# Nanobody changes against gamma-glutamylcyclotransferase

The target is gamma-glutamylcyclotransferase from Cytophagales.

Target sequence: MPTSATLSAHLFVYGTLLSASKHPMAHTLRQNSRLIGPGFFPGLVYDLGTYPGAVYDPSSGSHVHGEIYSVPETLLPTLDEYEGDEYVRTIVPVETATGFIDCLVYLFNQPTDSFPPIASGRYFD

Starting nanobody, numbered sequentially rather than by an antibody scheme: QLQLVESGGGLVQAGGSMRLSCAASRNIIDVDMGWHRQAPGKQRELVAKIYKDRTLYADSVKGRFTISRDNTKNTVYLQMNSLKVEDTAVYYCAAREEYSLGNYWGQGTQVTVSS

Structure prediction before any mutation:
Amino acid sequence: MPTSATLSAHLFVYGTLLSASKHPMAHTLRQNSRLIGPGFFPGLVYDLGTYPGAVYDPSSGSHVHGEIYSVPETLLPTLDEYEGDEYVRTIVPVETATGFIDCLVYLFNQPTDSFPPIASGRYFD
Amino acid sequence: QLQLVESGGGLVQAGGSMRLSCAASRNIIDVDMGWHRQAPGKQRELVAKIYKDRTLYADSVKGRFTISRDNTKNTVYLQMNSLKVEDTAVYYCAAREEYSLGNYWGQGTQVTVSS
């Protein structure tokens, strides 16, 4: 009898879902997904208050640093609800020590001119 | 645990003004507060947010709408000027605390802009 396989995707996280985060959703992610390792992409991450938002910019001299998870696709609706309508899930080539991985990333989809950038590119820095 | 109650909606002619209020059940000084709206048959969208002294507006409302807060009354406001028919929607107050699993939502208040 064939069994259904759970499809997986690579997810890059850079904020409240980082493995060091005490946020309950970060705990949910860790319990249901496999941490692959660190990565980064060209862009900026902004301080939006109690959470961050990143933009992807291939020409940026700055980088957004974070972590890559292998997540079951069945978790994506939960993550979409958590991120809400301020973010768009986007495929971004993320650089790692061994090359590029195409990852899903929740990018901020609103203007950033009213918010300070996080100079280190690391939310928990 | 955080309750949000919107008020101030109603019927208004295009070009008119209206102010919405959102009363919170407790202190909001360090809470991300916002207004979202949902027109019939469409997905809910962000309209404006405020955190401390920083504000953000959707491009469709920038220059016409102003979000503000009165921390002594635990209340957030949305002043809507130069209203257009496309602003017709149910407007929801939203709040997000640092460790919440998403937004707290109010019940919504209907805004109807007639031509």

All structures and effects on binding described here are computed predictions, not laboratory measurements.

## Arginine 54 to lysine and arginine 96 to lysine

The starting design is the first reference. Its Arg54, in CDR2, forms a salt bridge and a hydrogen bond with target Asp47 and rests on Phe115 and Pro116. Its Arg96, in CDR3, touches target Tyr51 and hydrogen-bonds to the Tyr82 backbone.

The double lysine mutant is predicted to keep roughly the affinity of the reference, which stays in place. Its pose is uncertain, so whether the lysines take over these contacts is unknown.

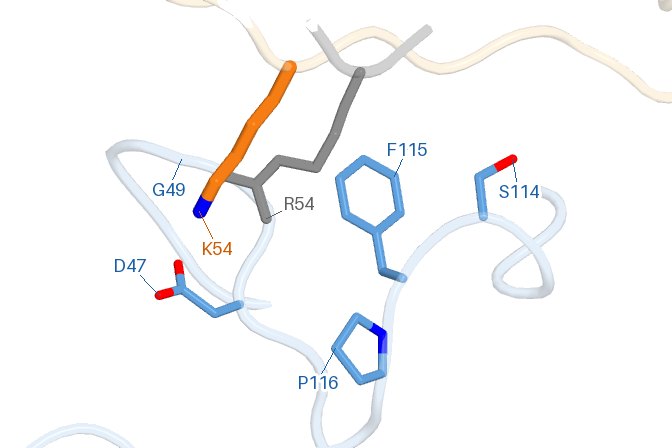
Arginine 54 to lysine, with the old side chain gray, the new one orange and target residues, including Asp47, Phe115 and Pro116, blue. Dashes in these pictures mark polar contacts in a single prediction; the discussion ignores those that don't recur across predictions.

## Lysine 49 to leucine and leucine 56 to tryptophan

In CDR2, Lys49 hydrogen-bonds to the target's Leu48 backbone and Tyr51 and touches Glu86. Binder Leu56 lies against target Phe108, Gln110 and Phe115.

Carrying both changes, the binder is expected to bind worse than the reference. No reliable pose emerges. Lost hydrogen bonds or crowding by tryptophan could each be responsible.

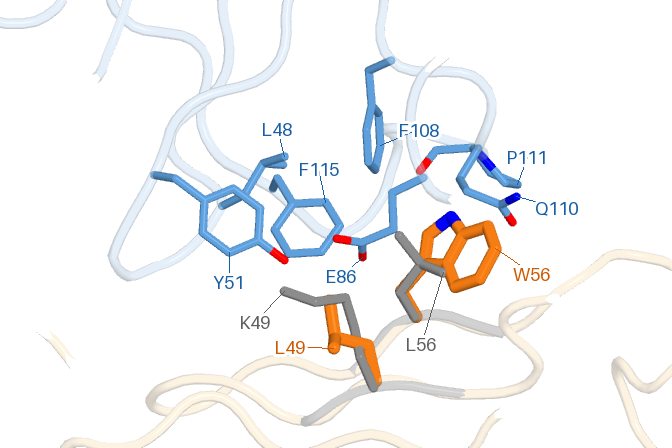
Lysine 49 to leucine and leucine 56 to tryptophan, laid onto the reference pose near target Leu48, Tyr51 and Phe115.

## Glutamate 98 to glutamine and leucine 101 to proline

In CDR3, Glu98 touches target Thr50, while Leu101 sits against target Pro24 and Met25.

Predicted binding, given this pair, stays about level, and neither change is kept. Gln98 still meets target Thr50, but Pro101 only grazes the surface, suggesting that the leucine's packing is dispensable.

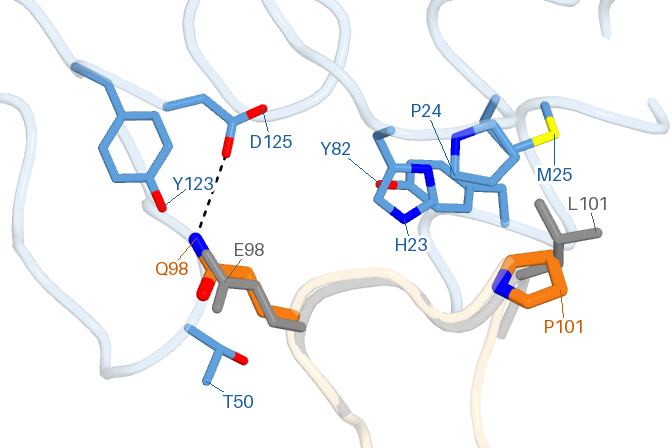
Glutamate 98 to glutamine and leucine 101 to proline, near target Pro24, Met25 and Thr50.

## Glutamate 98 to lysine

This change reverses the charge of binder Glu98, which rests on target Thr50.

If tested, the mutant is expected to come out ahead, and it becomes the reference. The backbone of Lys98 hydrogen-bonds to target His23, while binder Arg54 leaves target Phe115. A backbone bond does not require lysine, so the benefit may come from a shifted loop or from positive charge near target Asp125.

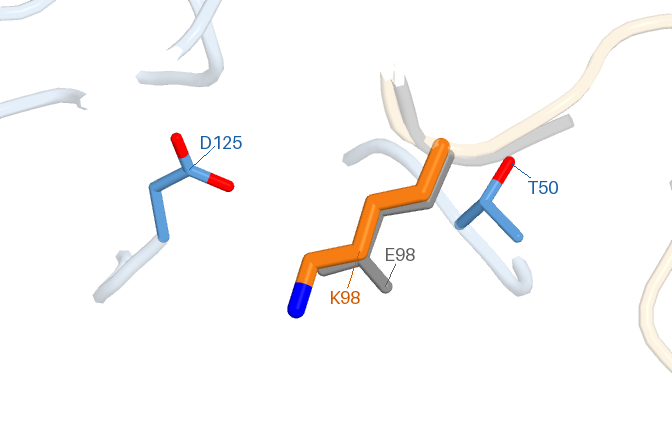
Glutamate 98 to lysine, near target Thr50 and Asp125.

## Tyrosine 51 to threonine

The binder's Tyr51, in CDR2, lies against target Gly49 and Thr50.

The prediction for threonine is that binding is down from the reference. The shorter side chain only brushes target Leu48, and binder Asp32 loses its packing against target Tyr51. A new salt bridge from binder Lys49 to target Glu86 apparently cannot replace a broad ring covering this target loop.

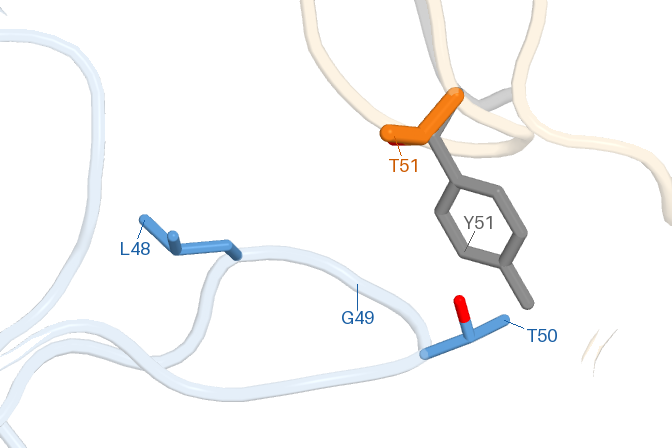
Tyrosine 51 to threonine, near target Leu48, Gly49 and Thr50.

## Tyrosine 99 to glycine

Tyr99, in CDR3, leans on target His23 and Pro24.

With glycine in place, modelled binding falls. Little contact with either residue survives, and binder Lys98 trades its bond to target His23 for packing on Thr50. In this arrangement of CDR3, the ring probably helps hold the loop against the target.

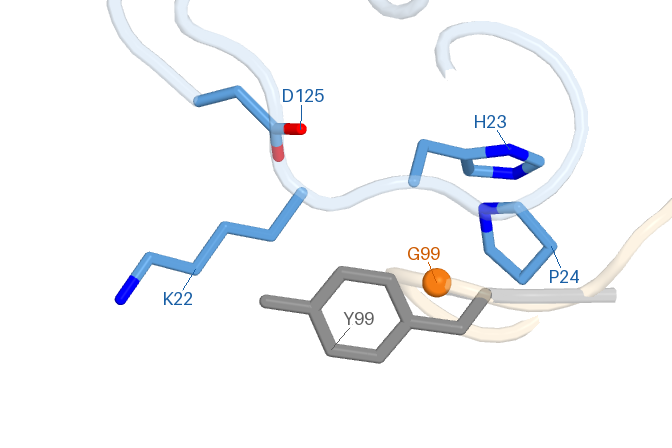
Tyrosine 99 to glycine, near target Lys22, His23 and Pro24.

## Glutamate 97 to glycine and asparagine 103 to proline

Neither Glu97 nor Asn103, both in CDR3, makes a lasting contact with the target.

This mutant is predicted to gain affinity and becomes the reference. Pro103 settles against target Tyr82, while Gly97 skims target Thr50. The backbone bond to target His23 passes from binder Lys98 to Gly102. Binder Lys98 and Ser100 now touch target Thr50 and Pro24 respectively, and binder Tyr99 disengages. A flexible glycine and a rigid proline may together reseat the loop, though their shares cannot be separated.

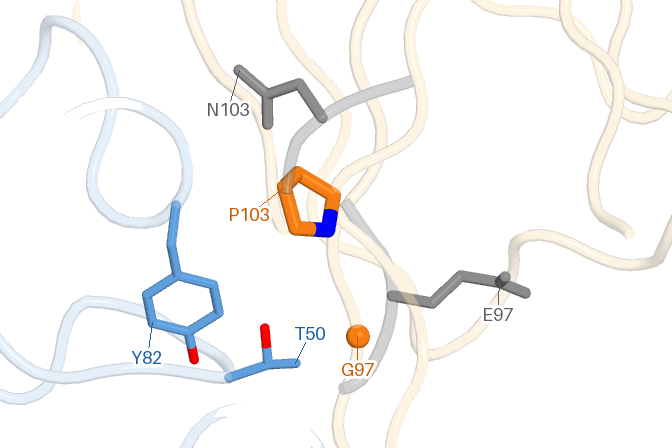
Glutamate 97 to glycine and asparagine 103 to proline, near target Thr50 and Tyr82.

## Proline 103 to arginine

The binder's newly introduced Pro103 sits against target Tyr82.

Carrying arginine there, the binder is predicted to bind worse than the reference. Arg103 gains a salt bridge with target Glu86 and a hydrogen bond to the Glu83 backbone. However, binder Arg44 loses its salt bridge with target Asp85, and binder Ser100 and Gly102 release target Pro24 and His23. Proline probably supports a loop shape worth more than the added polar contacts.

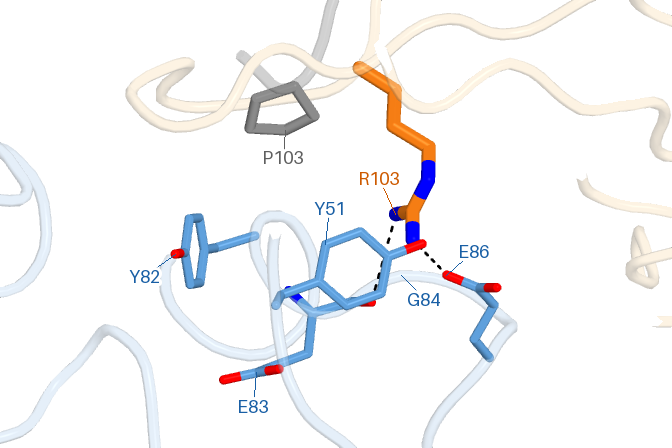
Proline 103 to arginine, near target Tyr82, Glu83 and Glu86.

## Aspartate 32 to histidine and tyrosine 51 to serine

Asp32, in CDR1, hydrogen-bonds to the side chain and backbone of target Thr50 and touches target Tyr51. The binder's own Tyr51 covers target Gly49 and Thr50.

Computed binding, given these changes, drops sharply. The mutant cannot be placed with confidence, but disturbing both partners of target Thr50 plausibly undoes the hold on that loop.

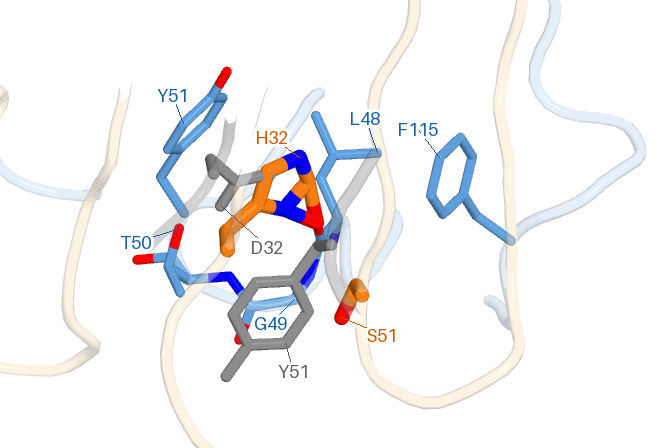
Aspartate 32 to histidine and tyrosine 51 to serine, near target Gly49, Thr50 and Tyr51.

## Aspartate 32 to glycine and lysine 98 to arginine

Both binder residues meet target Thr50, Asp32 with hydrogen bonds and Lys98 by packing.

In a test, this mutant is expected to come out behind the reference. Gly32 hardly reaches the target, while Arg98 hydrogen-bonds to target Tyr123 and the Gly49 backbone. Binder Lys49 shifts its bonding from target Leu48 to Tyr51 and Glu86. Losing the aspartate's bonds is a plausible cost, although arginine may contribute.

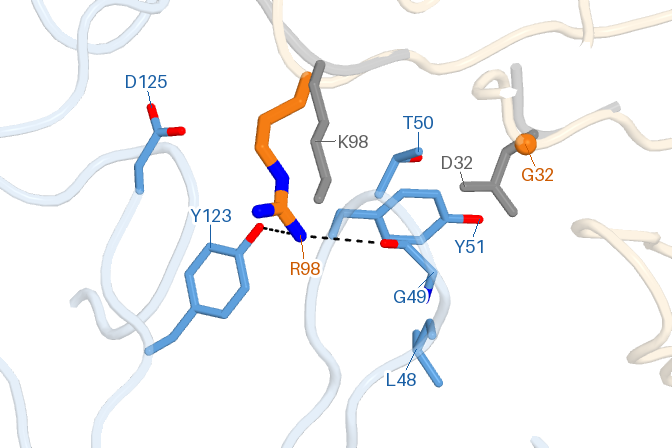
Aspartate 32 to glycine and lysine 98 to arginine, near target Gly49, Thr50 and Tyr123.

## Leucine 56 to aspartate and glycine 102 to alanine

Binder Leu56 rests on target Gln110 and Phe115, and the backbone of binder Gly102 bonds to target His23.

The call for this pair is that predicted binding is far down. With no dependable pose, the reasons are tentative: aspartate puts charge beside an aromatic ring, and alanine may restrict a turn that needs glycine.

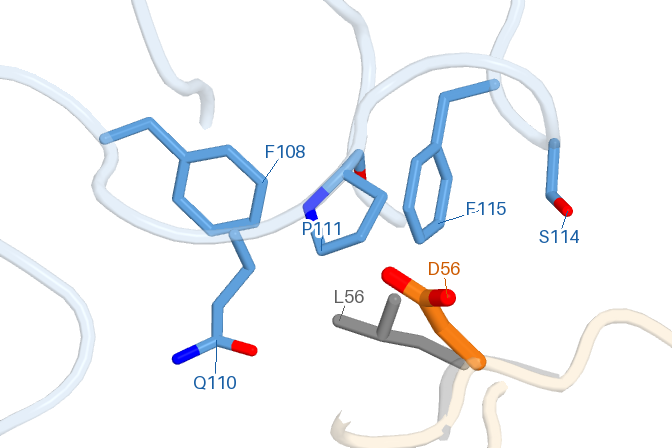
Leucine 56 to aspartate, laid onto the reference pose near target Phe108, Gln110 and Phe115.

## Glycine 97 to glutamate and lysine 98 to alanine

Binder Gly97, which here reverts to its starting residue, grazes target Thr50. Binder Lys98 lies against the same threonine.

With both changes in place, predicted binding falls steeply. Their own contacts look much as before, but binder Ser100, Gly102 and Pro103 lose their holds on target Pro24, His23 and Tyr82 respectively. Despite new contacts elsewhere, the altered loop and its more negative charge seem to suit the target poorly.

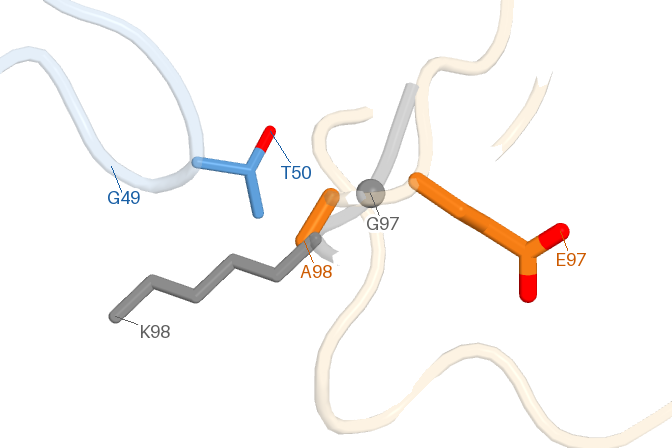
Glycine 97 to glutamate and lysine 98 to alanine, near target Gly49 and Thr50.

## Serine 100 to proline

Binder Ser100 hydrogen-bonds to the backbone of target Lys22 and touches Pro24.

The proline mutant is predicted to keep about the affinity of the reference and is not carried forward. Pro100 has no persistent target contact, so the serine's contacts probably add little.

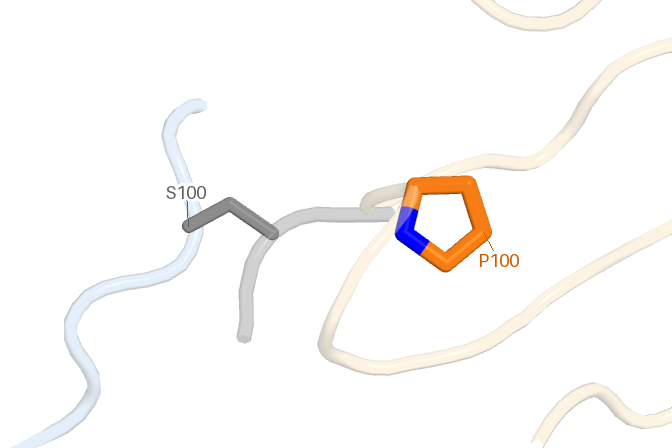
Serine 100 to proline, with the old binder laid onto the new pose and no target residue close enough to draw.

## Lysine 49 to methionine and leucine 56 to tyrosine

Binder Lys49 bonds to the backbone of target Leu48 and lies along target Tyr51. Binder Leu56 meets target Gln110 and Phe115.

Carrying these changes, the binder is expected to bind far worse than the reference, and its placement is unresolved. Methionine lacks lysine's hydrogen-bonding amine and tyrosine is bulkier than leucine, so either could disrupt the CDR2 contact.

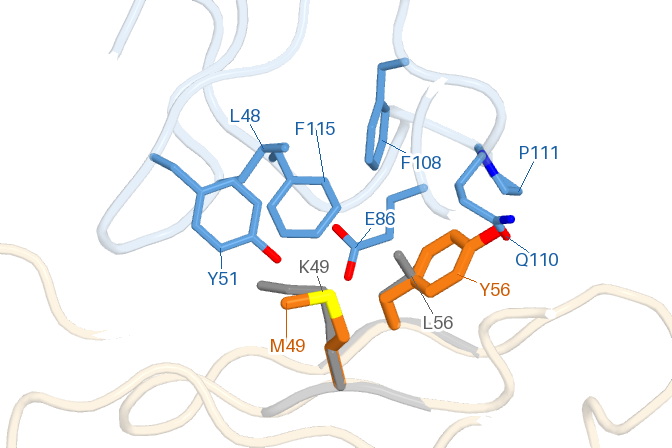
Lysine 49 to methionine and leucine 56 to tyrosine, laid onto the reference pose near target Leu48, Tyr51 and Phe115.

## Tyrosine 99 to asparagine and leucine 101 to glycine

In the current reference, neither Tyr99 nor Leu101 touches the target consistently.

Modelled binding, given these changes, rises, and the mutant becomes the reference. Asn99 brushes target Lys22 and His23, Gly101 brushes target His23 and Pro24, and binder Ser100 stops resting on target Pro24. These contacts do not explain the gain, though shedding unused bulk may ease the loop. Unlike the earlier change to glycine at 99, this one removes a ring that has already left the target.

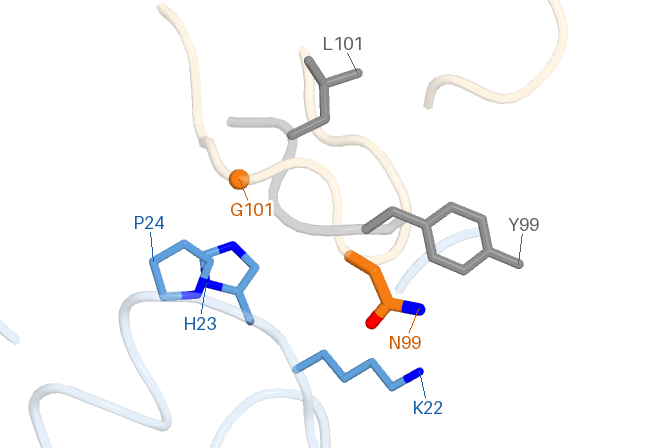
Tyrosine 99 to asparagine and leucine 101 to glycine, near target Lys22, His23 and Pro24.

## Lysine 49 to tyrosine and glycine 102 to histidine

Binder Lys49 still engages target Leu48 and Tyr51, and binder Gly102 keeps its backbone bond to target His23.

If tested, this mutant is predicted to come out far behind the reference. There is no trustworthy pose to inspect, but rings at these positions might crowd the interface and break either hydrogen bond.

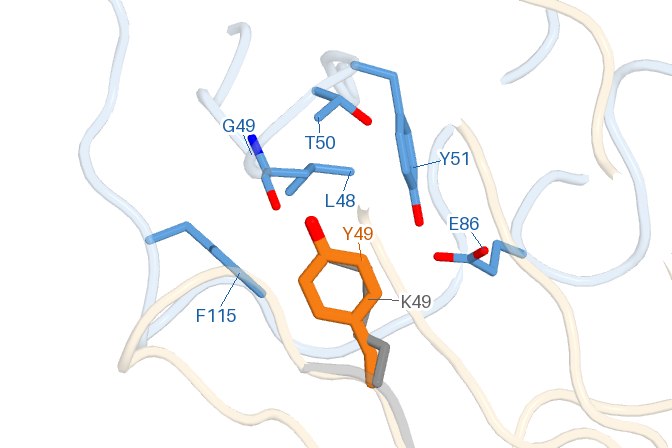
Lysine 49 to tyrosine, laid onto the reference pose near target Leu48, Tyr51 and Glu86.

## Glycine 97 to threonine and lysine 98 to tyrosine

Binder Gly97 lightly touches target Thr50, and binder Lys98 rests against it.

The prediction here is that binding is down from the reference. Thr97 makes the same faint contact, while Tyr98 moves over to target Tyr123 and Phe124. That aromatic packing may fail to repay the loss of glycine's flexibility or lysine's charge.

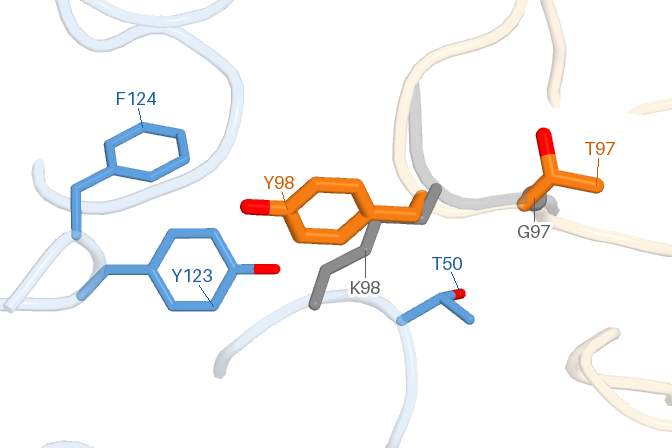
Glycine 97 to threonine and lysine 98 to tyrosine, near target Thr50, Tyr123 and Phe124.

## The final design and what the target favors

The best design carries glutamate 97 to glycine, glutamate 98 to lysine, tyrosine 99 to asparagine, leucine 101 to glycine and asparagine 103 to proline. It is predicted to bind far better than the start, with moderate confidence in the modelled interface.

Final sequence: QLQLVESGGGLVQAGGSMRLSCAASRNIIDVDMGWHRQAPGKQRELVAKIYKDRTLYADSVKGRFTISRDNTKNTVYLQMNSLKVEDTAVYYCAARGKNSGGPYWGQGTQVTVSS

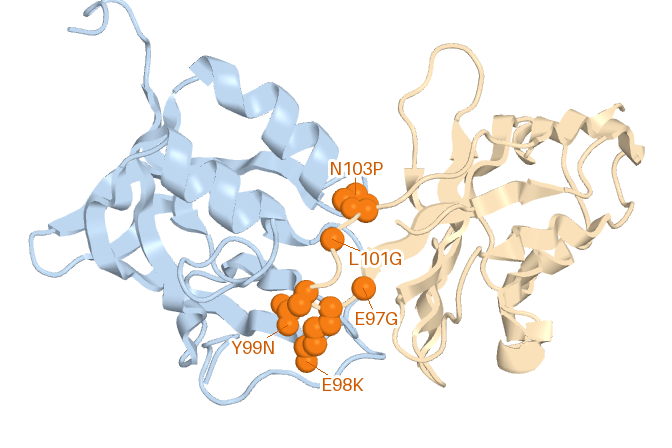
The final complex, with the target pale blue, the binder pale orange and side chains that differ from the start as orange spheres.

The predictions favor a binder that surrounds the target loop from Leu48 to Tyr51. On the binder, that means a short hydrogen-bond acceptor at Asp32, a long donor at Lys49 and an aromatic ring at Tyr51, with Arg96 alongside. Nearby, binder Arg54 bonds to target Asp47, and a medium-sized hydrophobic residue, binder Leu56, meets target Gln110 and Phe115. Framework His36, Arg44 and Glu45 engage target Asp85, and framework Leu46 touches target Glu86 and Gln110, though no mutant probes them.

All the predicted gains arise in CDR3. The favored combination is glycine at 97, lysine at 98, smaller residues at 99 and 101, Gly102 bonded to target His23, and Pro103 against target Tyr82.

The predictions disfavor threonine at binder position 51, arginine at 103, and glycine at 99 while the tyrosine there is still engaged. Paired changes also caution against replacing binder Asp32, Lys49 or Lys98, putting charge or a large ring at 56, and enlarging Gly97 or Gly102. An added salt bridge or hydrogen bond is no assurance of better predicted binding when existing contacts are lost with it.